An arginine projected from a helix of the target, a DUF1878 family protein from Peribacillus, and the starting nanobody surrounded it with tyrosines, aspartates and leucines. Arginine invites such mixed company, because its charged tip forms salt bridges and hydrogen bonds while its long stem offers a surface for packing.

Target sequence: MNQEEKIKELEYELFLLKHAFFKLQASMAPNLKSRYYELLSHGFTEQEVSELDRFFMWVYGTKNYPTKEEMRKKMADIKNMEMEELHIASVKKILLAYQADGVFPVIDFILEDFQNVDVNTEK

Starting nanobody: EVQLVESGGGVVQPGGSLRLSCAASGFTFSDYLIYWYRQAAGIERELIASITSDGRTFYVDSVKGRFTISRDNSENTMYLQMNSLRAEDTGLYYCARDKDPKTPSSDEDLYWGQGTLVTVSS

Predicted starting complex, target first:
Amino acid sequence: MNQEEKIKELEYELFLLKHAFFKLQASMAPNLKSRYYELLSHGFTEQEVSELDRFFMWVYGTKNYPTKEEMRKKMADIKNMEMEELHIASVKKILLAYQADGVFPVIDFILEDFQNVDVNTEK
Amino acid sequence: EVQLVESGGGVVQPGGSLRLSCAASGFTFSDYLIYWYRQAAGIERELIASITSDGRTFYVDSVKGRFTISRDNSENTMYLQMNSLRAEDTGLYYCARDKDPKTPSSDEDLYWGQGTLVTVSS
Repeated sequence: MNQEEKIKELEYELFLLKHAFFKLQASMAPNLKSRYYELLSHGFTEQEVSELDRFFMWVYGTKNYPTKEEMRKKMADIKNMEMEELHIASVKKILLAYQADGVFPVIDFILEDFQNVDVNTEK
Repeated sequence: EVQLVESGGGVVQPGGSLRLSCAASGFTFSDYLIYWYRQAAGIERELIASITSDGRTFYVDSVKGRFTISRDNSENTMYLQMNSLRAEDTGLYYCARDKDPKTPSSDEDLYWGQGTLVTVSS
């Protein structure tokens, strides 16, 4: 088996694993708040995660807390998306997952502007 | 004119330690957050740690508890103490800063050092 065929095999196994995991999560842990789950669910690449983490470090260091609109814009820019394509509820879900992992204390301050955002909104 | 120069890399055995330095010039070092990144062969640069101008530190999960970042603003130097090194820590280690302390840069817009090589081999 050449290297290209092996990579395709591994990609298919990963596809199966991801779909089985999301099914299990939806069935048995619908309220899971996990940073890695939300990053996987939204298709973040390693580089995009690095840039998001660096942004949180920068906010923490400078105390330049973004508004919810600024946070949405920054996250959309990192993802190379238009802001309108990234729902504010998704932004809050990602922030709540980061908060639950406890890695970035700054998340608590950023989330203050999200109090009225409903994470169960489909749009 | 802005320069960041890393040093202290070398070859160590797994479980060993190294101390890296990042010497800064051409800017007011004490005004800036400074970042450590690393890059394994064939992979993009990975953020690993940062330190604020007033000494508060942050680490990604993969290095937390093993690496310690510090700075000496009077010497315009940042340090990375790396303990309990593993094979997966092998790579080029870079320091970096934002272009403007008031505006976060994208990774493409950071000022980067030249890198110092760390090799962890059994």

Every structure and change in binding described here was computed by a model that judged predicted interfaces, and none was measured. Residues are numbered sequentially along each chain, without an antibody numbering scheme, which makes that arginine Arg54. Each mutant was built from and compared with the reference, the best design up to that point.

The swap L33Y, in CDR1, lowered predicted affinity. The binder's Leu33 had rested against target Trp58 and Gly61, whereas the tyrosine mutant could not be placed with confidence. A glycine lets a partner approach the helix closely, so there may have been too little room for a ring.

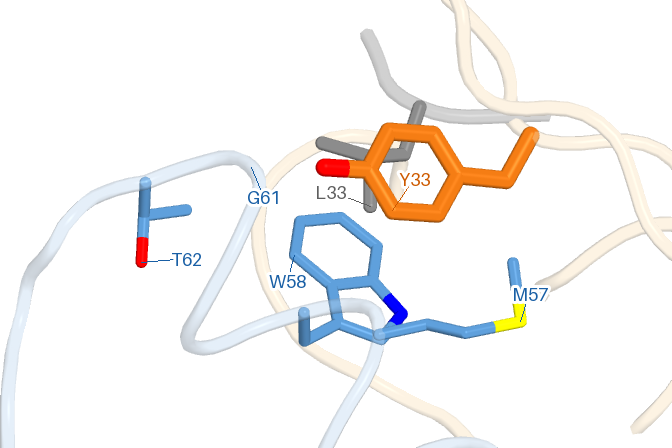
The L33Y swap is shown near target Met57, Trp58, Gly61 and Thr62, with the old side chain gray, the new one orange and target residues blue. The close-ups each come from a single predicted structure, whose polar contacts are dashed; the description keeps to bonds found in a majority of the models.

Pairing K102R with L110F in CDR3 had a negative predicted effect. Binder Lys102 had only grazed target Trp58 and Asn64, while Leu110 lay against the central arginine. A rigid phenylalanine might fit poorly there, but without a reliable model of the complex neither swap could be singled out.

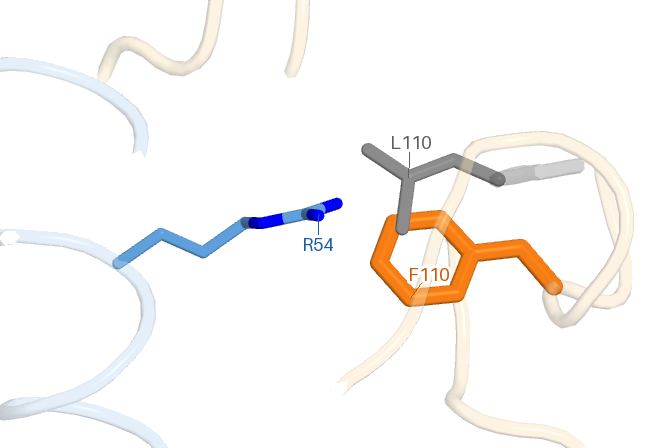
The L110F swap is shown beside target Arg54.

With Y35L in CDR1 and S105D in CDR3, predicted affinity was lower. Both original residues had engaged target Arg54, Tyr35 through packing and Ser105 through a backbone hydrogen bond. An added acid near arginine sounds attractive, but the pair also removed an aromatic surface, and the mutant's binding geometry remained uncertain.

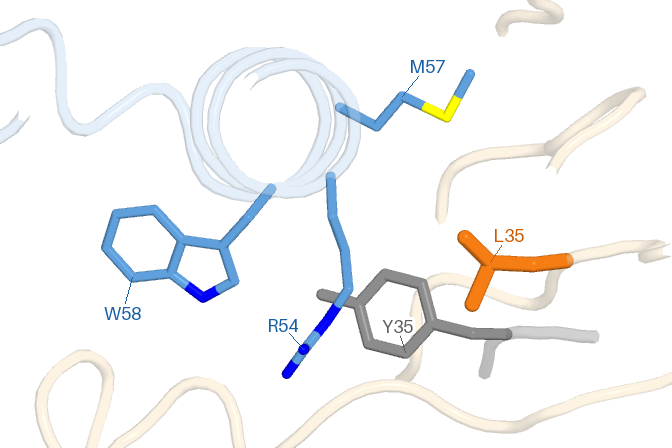
The Y35L swap appears with target Arg54, Met57 and Trp58.

The mutant carrying R56N in CDR2 and P101T in CDR3 had higher predicted affinity and became the reference. Binder Arg56 had hydrogen-bonded to the backbone of target Tyr60 and Gly61, and asparagine kept only the packing against Tyr60. Binder Pro101 had made a backbone hydrogen bond to target Trp58, whereas threonine merely brushed Trp58, Thr62 and Asn64. Elsewhere, binder Leu33 replaced Leu47 as a partner for target Met57, and binder Phe58 reached target Asp53. The interface may have settled more favorably overall, since the lost hydrogen bonds hardly explained a gain.

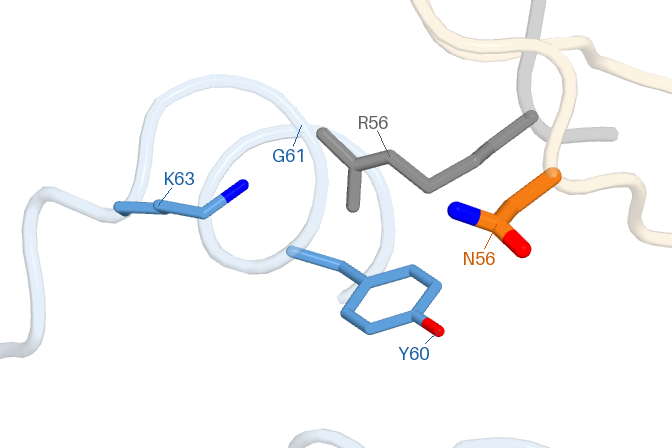
The R56N swap is drawn with target Tyr60, Gly61 and Lys63.

Y35F together with L110R gave much lower predicted affinity. Both positions had pressed against target Arg54, and no dependable arrangement emerged for the mutant. One swap removed a hydroxyl and the other put a positive charge near that arginine. Repulsion was a plausible cause, although the two effects could not be separated.

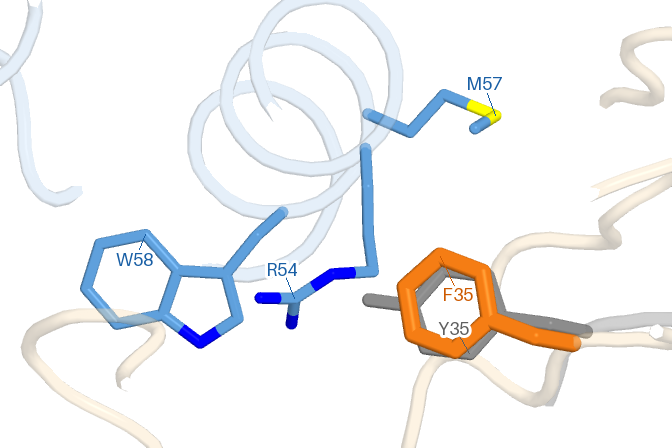
Target Arg54, Met57 and Trp58 are shown around the Y35F swap.

For T52L in CDR2 combined with S105E, the predicted effect was negative. Binder Thr52 had touched target Gly61, and leucine extended that contact to Tyr60. Binder Glu105 kept the backbone hydrogen bond to target Arg54 without adding a salt bridge, and binder Leu47 regained target Met57. These contacts did not account for the decline, a reminder that touching more of the target need not help.

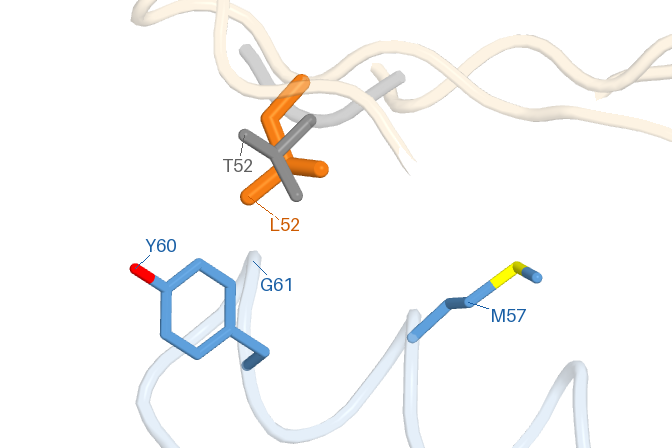
The T52L swap is shown with target Met57, Tyr60 and Gly61.

Swapping S50F in CDR2 and P104A in CDR3 lowered predicted affinity sharply. Binder Ser50 had just reached target Met57, and binder Pro104 had nestled against target Phe55 and Trp58. The mutant had no trustworthy placement. Proline both stiffens a loop and sits well on aromatic rings, so its loss could have mattered, as could crowding by the new phenylalanine.

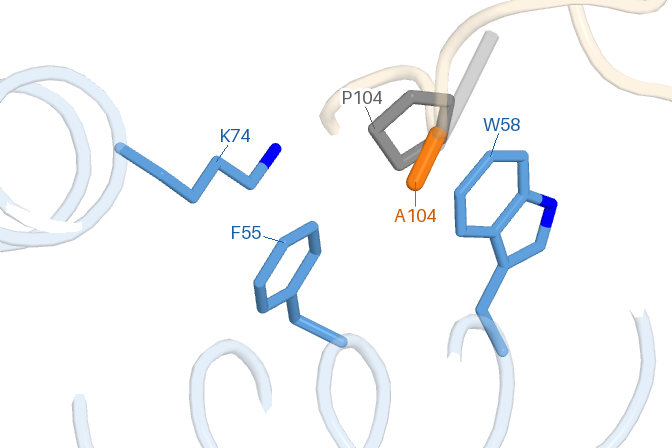
The P104A swap appears beside target Phe55, Trp58 and Lys74.

The reversion T101P had a negative predicted effect. Proline recovered the backbone hydrogen bond to target Trp58 in place of threonine's glancing contacts, and binder Thr52 gained packing on target Tyr60, so the contacts offered no explanation. The mutant did isolate half of an earlier pair: with Asn56 present in the binder, the predictions preferred threonine to proline at position 101.

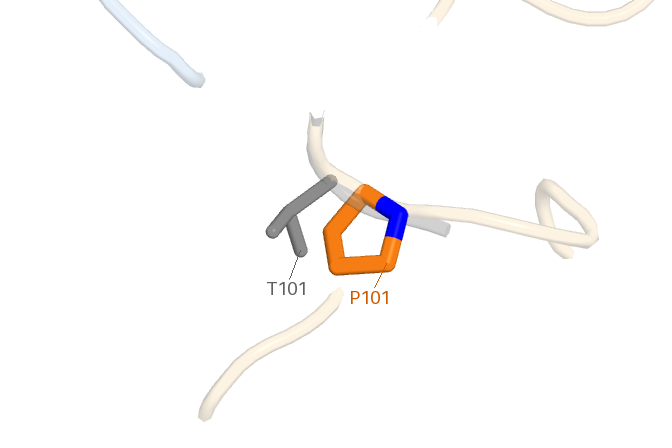
The T101P swap is shown with no target residue close enough to be drawn.

T103P, further along CDR3, left predicted affinity far lower. Binder Thr103 had made only faint contact with target Trp58, and the new complex could not be modelled confidently. Because proline restricts the backbone and lacks an amide hydrogen, it may have distorted the loop.

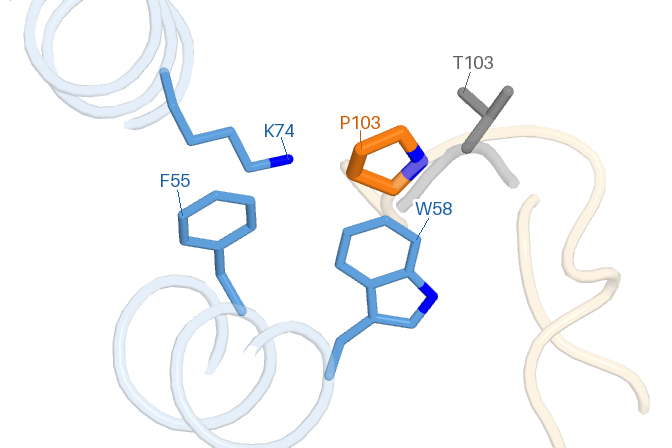
The T103P swap is drawn with target Phe55, Trp58 and Lys74.

L33V raised predicted affinity, and this mutant became the reference. Valine kept the leucine's packing on target Met57 and Gly61. Meanwhile binder Ser50 settled against Met57, and binder Asp100 gained a backbone hydrogen bond to target Trp58. Taken with the earlier tyrosine, this suggested that a compact side chain at position 33 let its neighbors approach more closely.

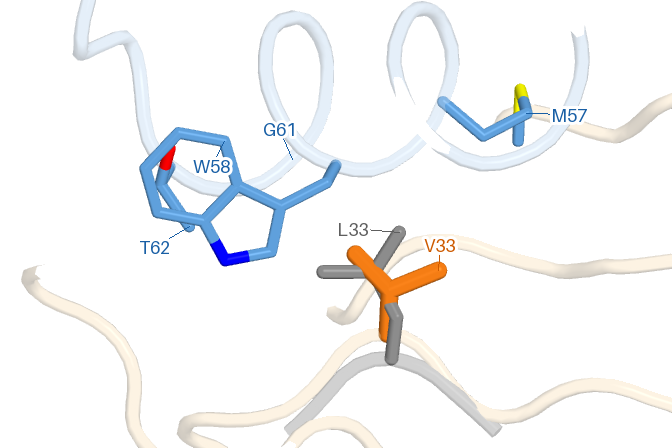
Target Met57, Trp58, Gly61 and Thr62 are shown around the L33V swap.

The predicted effect of Y35W was strongly negative. Tryptophan retained the tyrosine's contact with target Arg54 and added Met57, while binder Asp54 formed a salt bridge with target Lys63. However, binder Val33 lost Met57, and binder Leu47 lost both a backbone hydrogen bond to target Ser50 and its packing on target Asp53. The larger ring seemed to win its contact at its neighbors' expense.

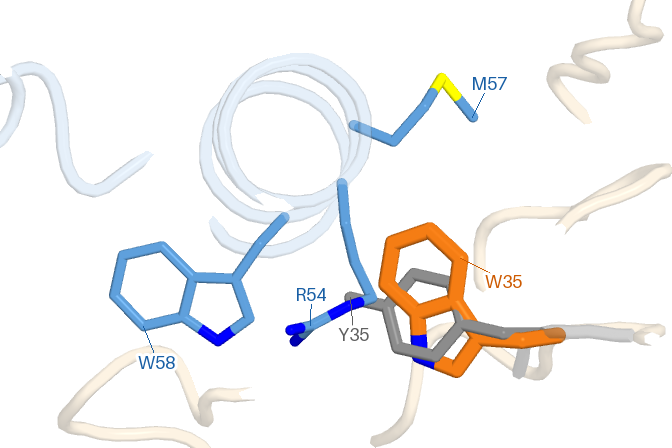
The Y35W swap is shown with target Arg54, Met57 and Trp58.

With S50K, predicted affinity was much lower. The binder's small Ser50 had sat against target Met57, and the lysine mutant found no convincing binding geometry. A long, charged side chain probably suited this close, nonpolar contact poorly. Limited room would also fit the earlier mutant with phenylalanine here.

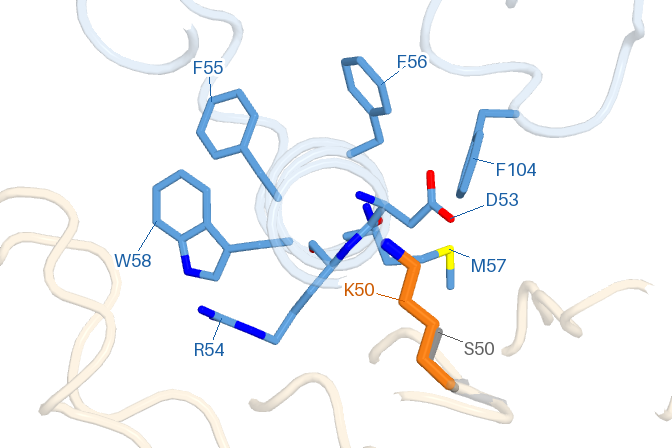
The S50K mutant is laid onto the earlier design's pose, near target residues including Asp53, Arg54, Met57 and Phe104.

Combining I51L in CDR2 with K102H had a large negative predicted effect. Binder position 51 lost its slight touch on target Met57, while histidine skimmed target Trp58 and Asn64 as lysine had. The backbone hydrogen bond between binder Asp100 and target Trp58 disappeared, although binder Tyr37 gained packing on target Arg54 and binder Asp54 paired with target Lys63. These mixed changes left the size of the drop unexplained.

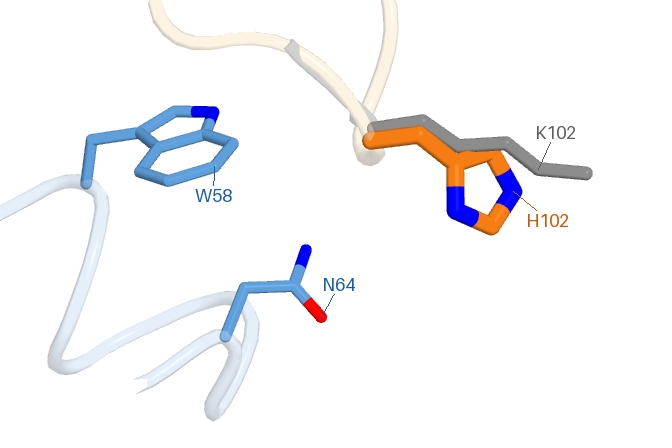
The K102H swap appears with target Trp58 and Asn64.

The T101S mutant had lower predicted affinity. Serine preserved the backbone hydrogen bond that threonine by now made to target Asn64, and binder Tyr37 gained packing on target Arg54, but binder Asp100 again lost its bond to target Trp58. Threonine's branched side chain may have supported a loop shape that neither serine nor proline reproduced.

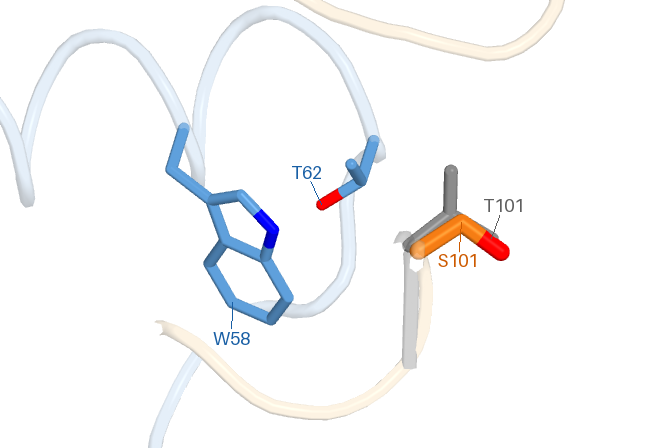
The T101S swap is drawn beside target Trp58 and Thr62.

For K102W, the predicted effect was negative. Despite its size, tryptophan made the same marginal contacts with target Trp58 and Asn64 as lysine, leaving no clear cause. In general, a hydrophobic ring earns little unless it becomes buried.

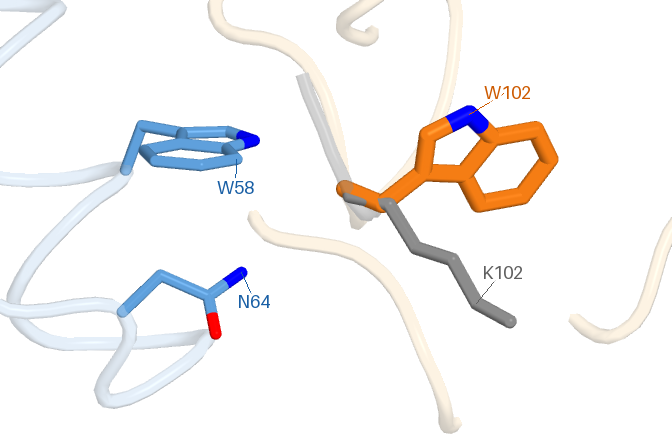
Target Trp58 and Asn64 are shown with the K102W swap.

D107F with L110I, both in CDR3, gave higher predicted affinity and a new reference. Binder Asp107 had formed a salt bridge with target Arg54 but also lay close to the negatively charged target Glu51. Phenylalanine gave up the bridge and lay on Glu51 without that repulsion, while binder Ile110 maintained the packing on Arg54. In the framework, Tyr37 gained a hydrogen bond to target Glu51 and packing on Arg54, and Leu47 came to rest on target Ser50. Relieving the charge conflict may have outweighed the lost bridge, but neither swap was tested alone.

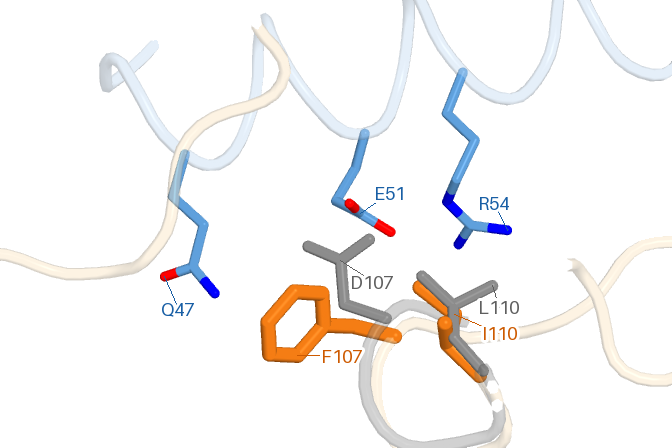
The D107F and L110I swaps are shown with target Gln47, Glu51 and Arg54.

That mutant was the best design overall, carrying L33V, R56N, P101T, D107F and L110I. Its predicted affinity was far higher than the starting nanobody's, and its interface was modelled with moderate confidence.

Final nanobody: EVQLVESGGGVVQPGGSLRLSCAASGFTFSDYVIYWYRQAAGIERELIASITSDGNTFYVDSVKGRFTISRDNSENTMYLQMNSLRAEDTGLYYCARDKDTKTPSSFEDIYWGQGTLVTVSS

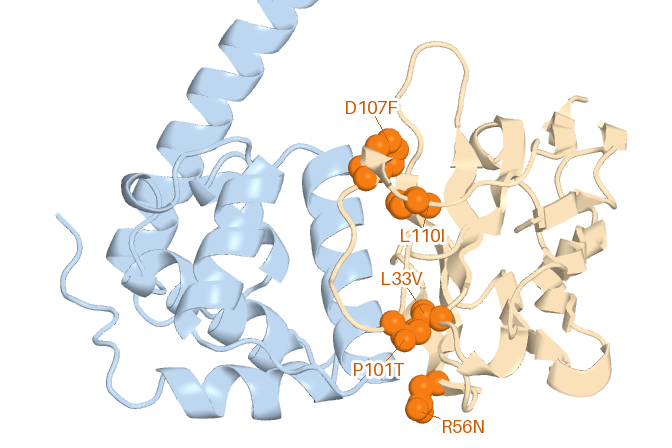
The whole final complex is shown with the target pale blue, the binder pale orange and the side chains that differ from the start as orange spheres.

The predictions favored a binder that enclosed target Arg54 with aromatic Tyr35 and Tyr37, aliphatic Leu47 and Ile110, a salt bridge from Asp98 and a backbone hydrogen bond from Ser105. Around target Met57 and Gly61 they favored compact side chains, namely binder Val33, Ser50 and Thr52. Binder Phe58 covered target Met57, Val103 and Phe104, binder Pro104 lay on target Phe55 and Trp58, and acidic binder Asp61 paired with target Arg35. Threonine was preferred at binder position 101, while Asn56 and an uncharged Phe107 beside target Glu51 had support only as parts of pairs.

The predictions argued against bulky side chains at binder positions 33 and 50, replacing Tyr35, proline at 101 or 103, and tryptophan at 102. Paired swaps also cast doubt on a positive charge at 110 and on removing Pro104. On this target, they generally favored a close fit with compatible charges over added bulk.